Fitting a minibinder to a bacterial cupin

How does a small helical protein grip a surface made largely of strands and loops? Our target, a bacterial cupin type-2 domain-containing protein, presents exposed backbone, polar side chains and nonpolar patches side by side. Covering a nonpolar patch is generally favorable, but any polar group that gives up its water needs a new partner.

The target sequence is: MSNQRIFDMELVKVESLEKAVKTPFYQTDSTGGSVWVIKPGQTLPKHYHHNSDDIWVILQGTGVFYPTPDTEVPFTKGQVIVSKKGECHGAKNTGTEDIVFVSIVAPVPSDYDPVTTN

The starting binder, 80 residues long, is: MKLRKLTKKEIEEFYEEMKEKLKNDPAAYHVDNLYISLKYKKDKPGILLEMLEIEYDNYSKYGFGDFAKIIKKIIDKVKE

This is the structural model for those sequences.
Amino acid sequence: MSNQRIFDMELVKVESLEKAVKTPFYQTDSTGGSVWVIKPGQTLPKHYHHNSDDIWVILQGTGVFYPTPDTEVPFTKGQVIVSKKGECHGAKNTGTEDIVFVSIVAPVPSDYDPVTTN
Amino acid sequence: MKLRKLTKKEIEEFYEEMKEKLKNDPAAYHVDNLYISLKYKKDKPGILLEMLEIEYDNYSKYGFGDFAKIIKKIIDKVKE
């Protein structure tokens, strides 16, 4: 593991015109951190972590958060969103600037279970 | 340790390997994300390696062993 303790999100983050991008930047024995970039119109697919909480700290932008497969709640910069183990979470950028947020999962390792639409 | 920059060809070869070996694996949702990160960070191998070590540790522990094996190959290539 890296000895780095201070991370600049402008240096860490990765973006794509094709899809929302997650970039991990630290992991301890207990938690892991990633930064997400979601450009206008992009979606972070709805999913679950059955073994980890996922805490989002919204650094930039506005959008809708999906607390269940069928509902949405607006969010914006400065908010913190907590998704407990087994809770649906996802997002769509409904604004005009990039959404940037830090995701911290606890504990690590985390699972990934996508919400499927058959 | 001196770190090596991946070439465009190597990144495309890793992407094709991931798509082929993981197309029926739950980890397939992460393949495009890793590919994008490889391309974005190819000229900064130290930063790329940090991300890869995190991904390797996570996926090797949580049962995405085939994905983790490919990540390990990429790590080895950066450390060559």

The binder meets the target through its second and third helices. Each round alters the best design so far, the current lead, and is judged against it. All structures and outcomes here are computed rather than measured, so they may be mistaken.

We begin in helix 2 with Ser37Asn. The serine only grazes target Val14, Val21, Lys22 and Thr23. The change is predicted to be strongly advantageous, and the variant becomes the current lead. Asparagine hydrogen-bonds to the backbone of target Lys22 and to Thr23, although binder Lys41 lets go of target Val12 and Val14. The longer side chain probably reaches partners that serine cannot.

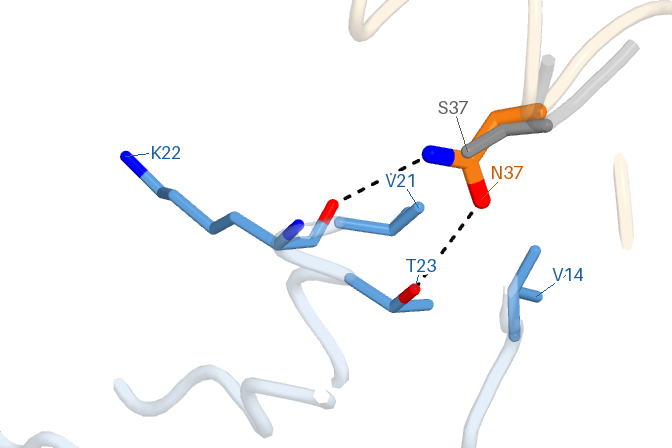
Ser37Asn, with the old side chain in gray, the new one in orange, and target Val14, Val21, Lys22 and Thr23 in blue. Throughout, dashed lines are the polar contacts of just the one model drawn; the description keeps to bonds found in a majority of the models.

One helical turn away, round two tries Asn33Tyr. This asparagine rests against target Lys22 and hydrogen-bonds to its backbone. By the score, the variant is far inferior. No reliable bound arrangement emerges, so we can only infer that a bulky ring substitutes poorly for the small amide.

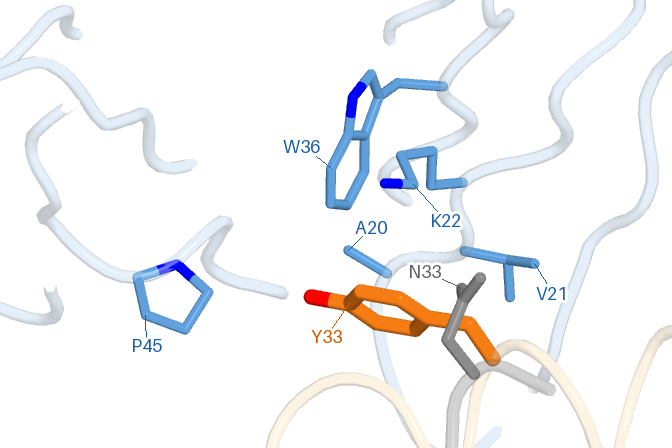
Asn33Tyr beside target Ala20, Val21, Lys22, Trp36 and Pro45.

Round three combines Tyr29Trp with Asn33Arg. The tyrosine lies against target Tyr112 and Pro114, while the asparagine holds the target's Lys22 backbone. The pair is predicted to be severely damaging, and the binder cannot be placed with confidence. Losing the asparagine is a plausible cause, but the larger ring may contribute.

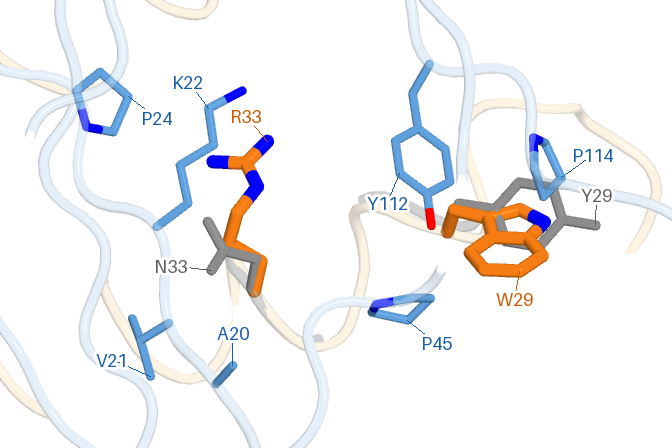
Tyr29Trp and Asn33Arg laid onto the earlier design's pose, near target Lys22, Tyr112 and Pro114.

Next comes His30Met, at a residue that leans on target Tyr112. It is predicted to be tolerated, scoring about level, and the current lead keeps histidine. Methionine touches the same tyrosine. Binder Tyr62 and Phe64 pick up target Asn51 and Tyr112 respectively, while binder Tyr29 loses target Pro114. Apparently this contact does not require histidine's particular chemistry.

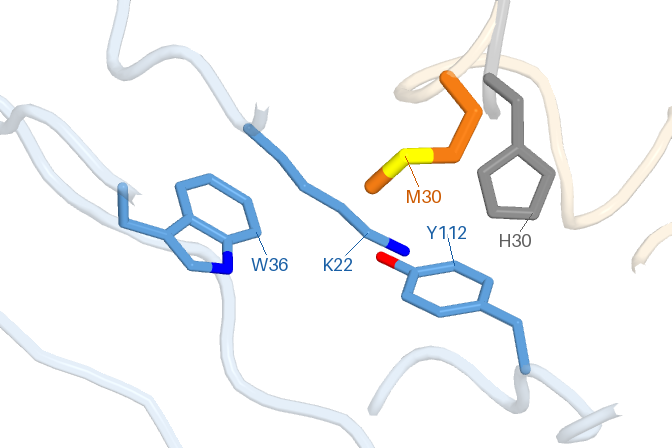
His30Met with target Lys22, Trp36 and Tyr112.

Round five pairs Asp32Glu with Ile54Gln. The aspartate forms a salt bridge with target Lys19, and the isoleucine, in helix 3, sits across target Pro24, Phe25, Tyr26 and Gln27. The result is far inferior by the score, with no dependable model of the complex. A polar amide may suit that largely nonpolar patch badly, though we cannot separate the two changes.

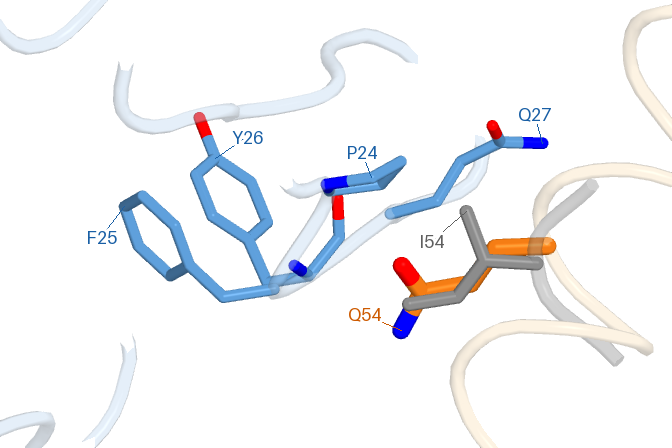
Ile54Gln with target Pro24, Phe25, Tyr26 and Gln27.

Further along helix 3, Asn58Tyr replaces a residue that touches target Pro109 and hydrogen-bonds to the Ser110 backbone. This is predicted to be damaging. Tyrosine keeps both interactions and reaches target Gln27, but binder Ile54 loses Gln27 and binder Lys61 loses Pro109. The ring seems to make room at its neighbors' expense.

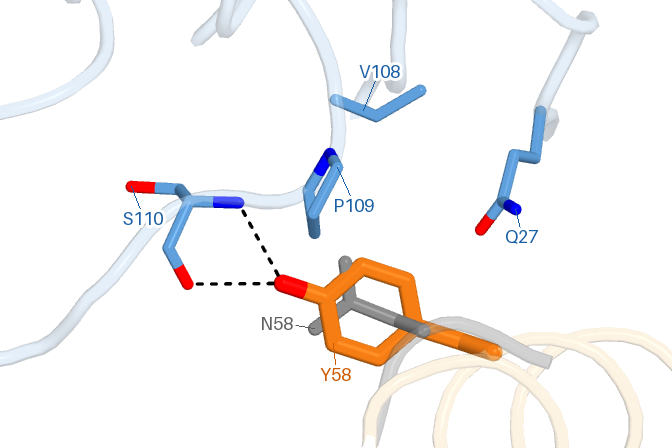
Asn58Tyr among target Gln27, Val108, Pro109 and Ser110.

Round seven, Asn33Lys, exchanges the amide bonded to the target's Lys22 backbone for a long, positive side chain. The variant is markedly inferior by the score, and its placement is uncertain. As with tyrosine and arginine, the likely trouble is that lysine cannot reproduce asparagine's short hydrogen-bonding geometry.

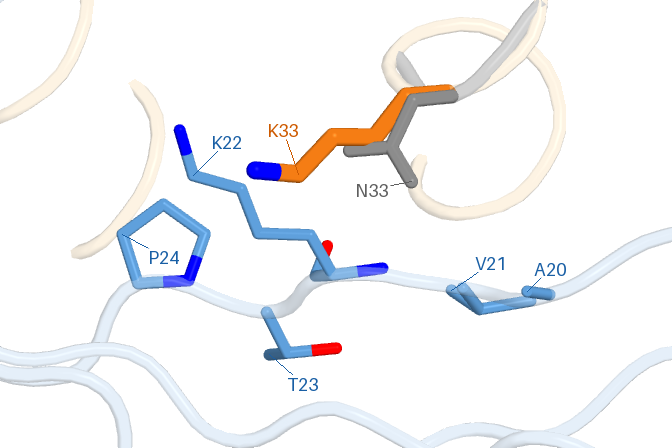
Asn33Lys laid onto the earlier design's pose, beside target Ala20 through Pro24.

With Ile54His, we alter only the residue covering target Pro24 through Gln27. The substitution is predicted to be highly damaging. There is no trustworthy complex to inspect, but a flat, polar ring presumably fits this surface less well than a branched hydrocarbon.

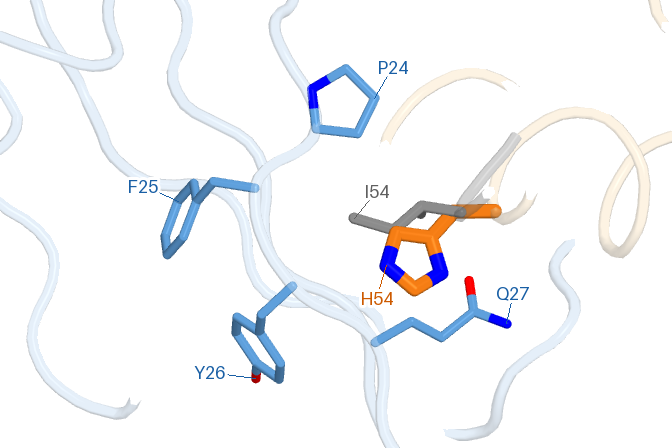
Ile54His facing target Pro24 through Gln27.

Round nine is Lys41Leu, in helix 2, where the lysine now only brushes target Val14 and Thr23. The variant is superior by the score and becomes the current lead. Leucine settles against Val14, binder Asn37 packs against Thr23, and target Leu11 gains a backbone hydrogen bond from binder Lys44 and contact with binder Ile47. The salt bridge from binder Asp32 to target Lys19 goes. A compact nonpolar residue probably lets this end sit more snugly.

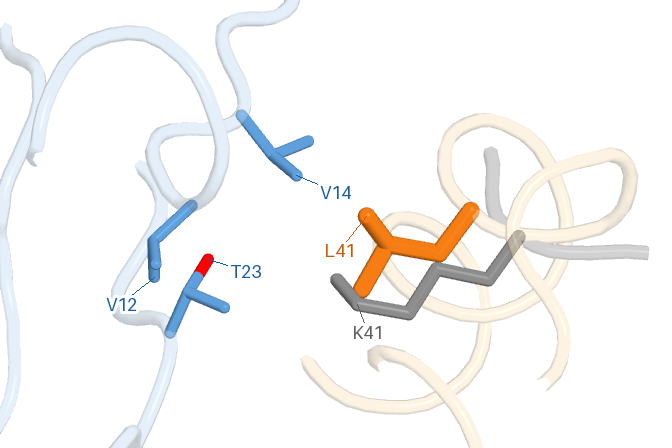
Lys41Leu with target Val12, Val14 and Thr23.

Next door, Tyr40Val shrinks another side chain resting on target Val14. The change is predicted to be damaging. Valine still touches Val14, and binder Asp32 regains its salt bridge, but binder Lys44 and Ile47 release target Leu11. The cost may come from a shift in how the binder sits.

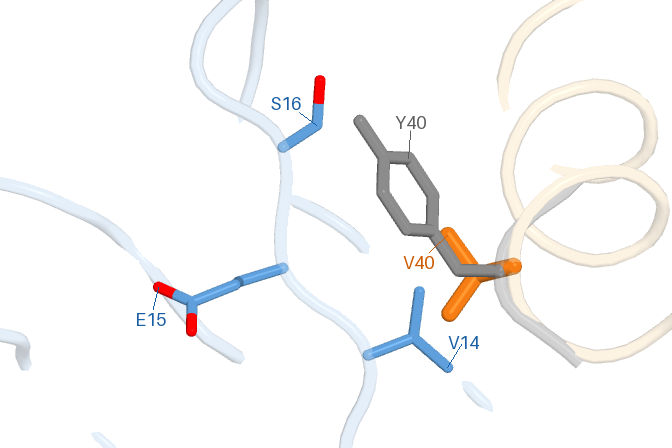
Tyr40Val beside target Val14, Glu15 and Ser16.

Round eleven tests Ile54Thr, again at the residue spanning target Pro24 through Gln27. By the score, threonine is inferior. It retains only Pro24 and Tyr26, and binder Glu50 and Glu53 lose hydrogen bonds to the backbone of target Ser2 and Met1. Threonine is branched like isoleucine, but probably too small and polar to cover the patch.

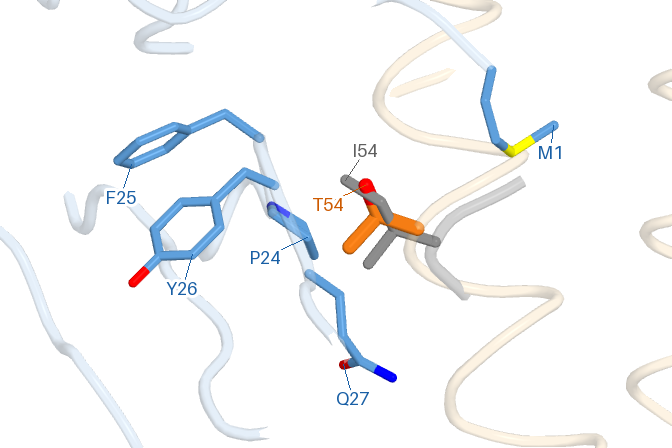
Ile54Thr with target Met1 and Pro24 through Gln27.

Now Glu55Ile arrives with Ile70Tyr. The glutamate touches target Pro24, whereas the isoleucine, in helix 4, makes no consistent target contact. Together they are predicted to be damaging. The new Ile55 keeps Pro24, and Tyr70 stays off the interface. Binder Pro26 and Tyr29 gain contacts, but binder Asn37, Leu41 and Lys44 lose interactions with target Thr23, Val14 and Leu11. Either change might be tilting the binder.

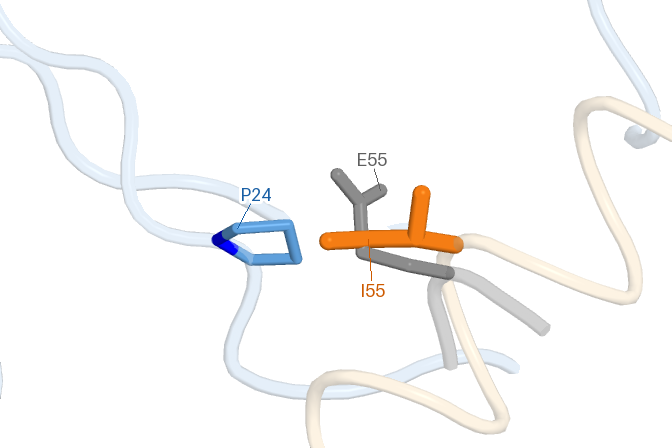
Glu55Ile next to target Pro24.

Round thirteen, Tyr40Gly, removes the side chain that lies on target Val14 altogether. This design is superior by the score and takes over as the current lead. Glycine scarcely meets Val14, binder Asn58 loses target Pro109 and Ser110, and binder Tyr62 also loses Ser110. The contacts do not explain the gain, and since valine fared worse than tyrosine, smaller is not simply better.

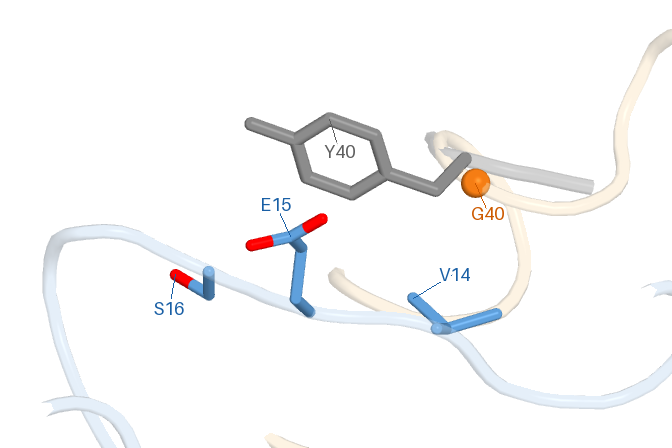
Tyr40Gly beside target Val14, Glu15 and Ser16.

Leu41Phe then enlarges the neighboring residue, which also contacts target Val14. It is predicted to be damaging. The ring spreads over target Val12, Val14 and Thr23, and some contacts appear elsewhere, yet the hold on target Leu11 disappears, as does a hydrogen bond from binder Tyr29 to target Tyr112. Perhaps phenylalanine props open a region that leucine allows to close.

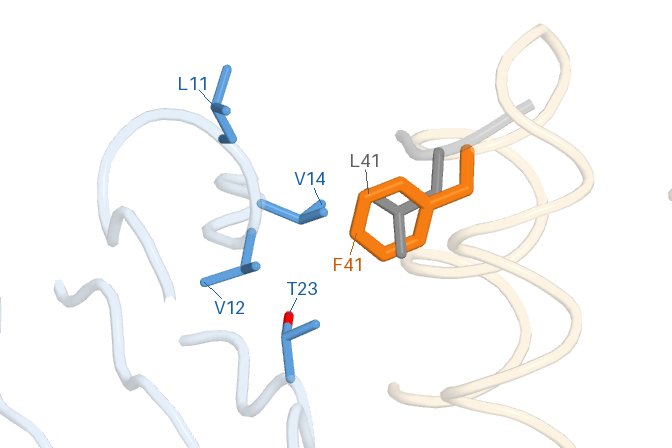
Leu41Phe among target Leu11, Val12, Val14 and Thr23.

Round fifteen brings Tyr29Ile and Tyr62Leu. The first tyrosine packs against target Tyr112 and hydrogen-bonds to it, and the second touches target Asp111. The combination is predicted to be advantageous, so both changes enter the current lead. Isoleucine stays on Tyr112, leucine meets target Pro109 and Ser110, and binder Asn58 recovers Pro109. Smaller aliphatic groups may follow this loop more closely, though neither change can take the credit alone.

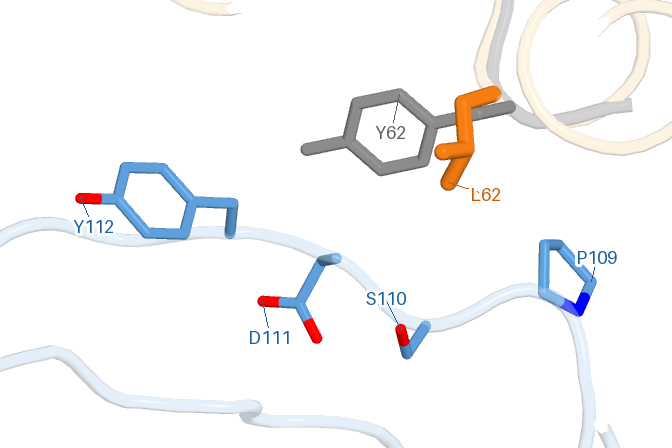
Tyr62Leu along target Pro109, Ser110, Asp111 and Tyr112.

Consider next Asn37Ser with Ile54Ala. The asparagine bonds to target Lys22 and Thr23, and the isoleucine now reaches target Met1 as well as Pro24 through Gln27. The variant is inferior by the score. Serine loses those hydrogen bonds and alanine keeps only Tyr26. Both losses plausibly matter, and new contacts from binder Ile47 and Glu50 apparently fail to compensate.

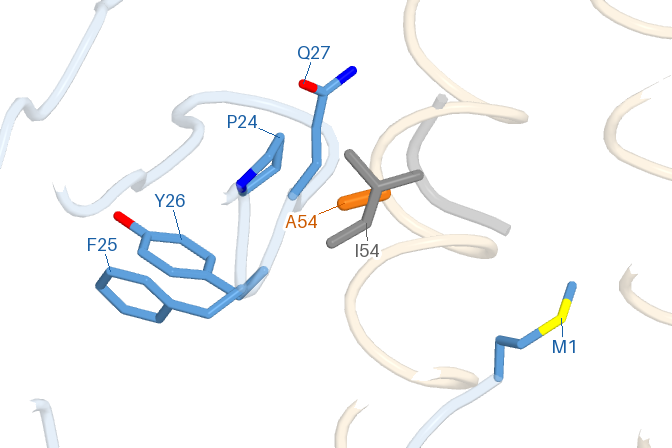
Ile54Ala with target Met1 and Pro24 through Gln27.

Round seventeen joins Ile54Glu, over that same patch, with Asp57Leu, where the aspartate hydrogen-bonds to target Gln27. This pairing is predicted to be damaging. Glutamate touches only target Tyr26 and Gln27, leucine hardly reaches Gln27, and binder Asn58 also loses its bond to that glutamine. The cause could be charge on a nonpolar surface, the missing hydrogen bonds, or both.

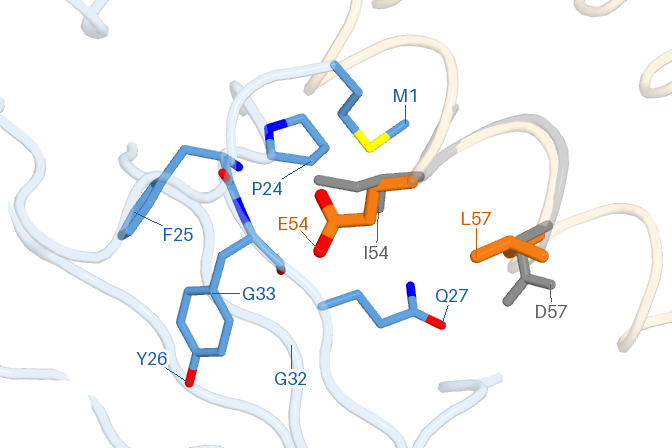
Ile54Glu and Asp57Leu near target Met1 and Pro24 through Gln27.

Asn33Lys returns in round eighteen, on a lead whose asparagine still holds the backbone of target Lys22. Once more it is far inferior by the score, with no convincing bound arrangement. The intervening changes do not seem to have made this amide dispensable.

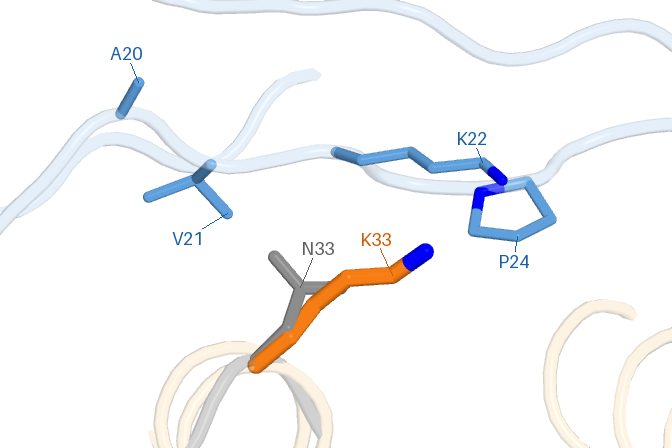
Asn33Lys laid onto the earlier design's pose, near target Ala20, Val21, Lys22 and Pro24.

Round nineteen couples Ile54Val with Leu62Lys. The isoleucine covers target Met1 and Pro24 through Gln27, and the leucine lies on target Pro109 and Ser110. By the score the pair is inferior, so the current lead stands. Valine gives up Met1 and Phe25. Lysine keeps Pro109 and bonds to the Ser110 backbone, but binder Asn58 loses target Gln27 and Pro109. Thinner packing is a reasonable explanation, with either change possibly responsible.

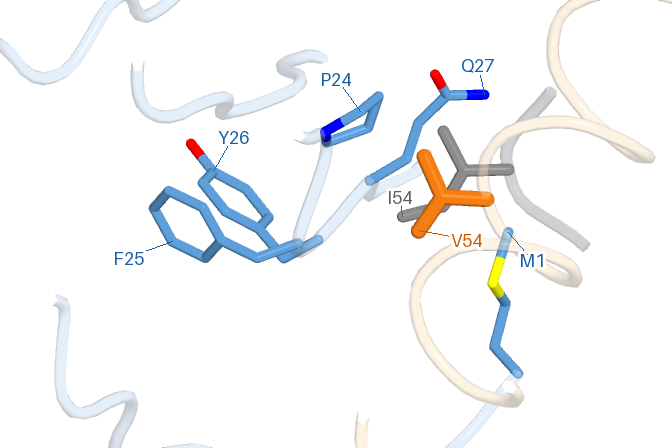
Ile54Val with target Met1 and Pro24 through Gln27.

The best design is therefore the one from round fifteen, carrying Tyr29Ile, Ser37Asn, Tyr40Gly, Lys41Leu and Tyr62Leu. It is far superior to the start by the score, and its interface is predicted with confidence.

Its sequence is: MKLRKLTKKEIEEFYEEMKEKLKNDPAAIHVDNLYINLKGLKDKPGILLEMLEIEYDNYSKLGFGDFAKIIKKIIDKVKE

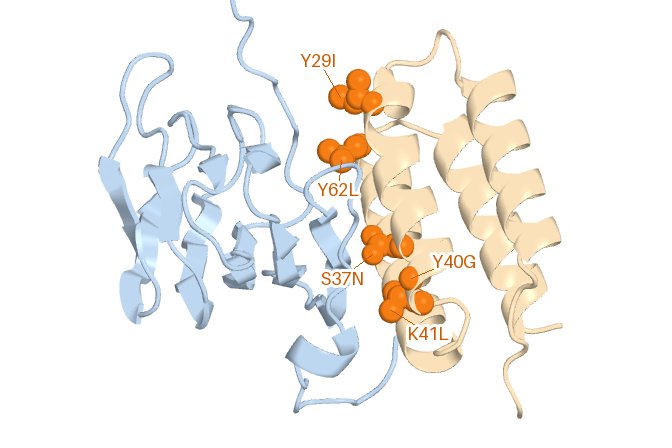
The whole final complex, with the target in pale blue, the binder in pale orange and the side chains that differ from the start as orange spheres.

So what does this target want? The predictions favor asparagines at binder positions 33 and 37, both bonding to the backbone of target Lys22, with the second also engaging Thr23. They favor isoleucine at binder position 54, spread over target Met1 and Pro24 through Gln27, while binder Asp57 and Asn58 supply polar partners for that glutamine.

Around this center, the preferred binder has leucine at 41 against target Val14, glycine at 40, and Lys44 and Ile47 holding target Leu11. Aliphatic residues at binder positions 29 and 62 are favored as a pair along the target loop from Pro109 to Tyr112, and position 30 accepts histidine or methionine.

The predictions argue against bulky or positive replacements at binder position 33, polar and probably also shorter residues at 54, valine at 40, phenylalanine at 41 and tyrosine at 58. Those last two each touch more of the target and still fare worse, so judge a side chain also by what happens to its neighbors' contacts.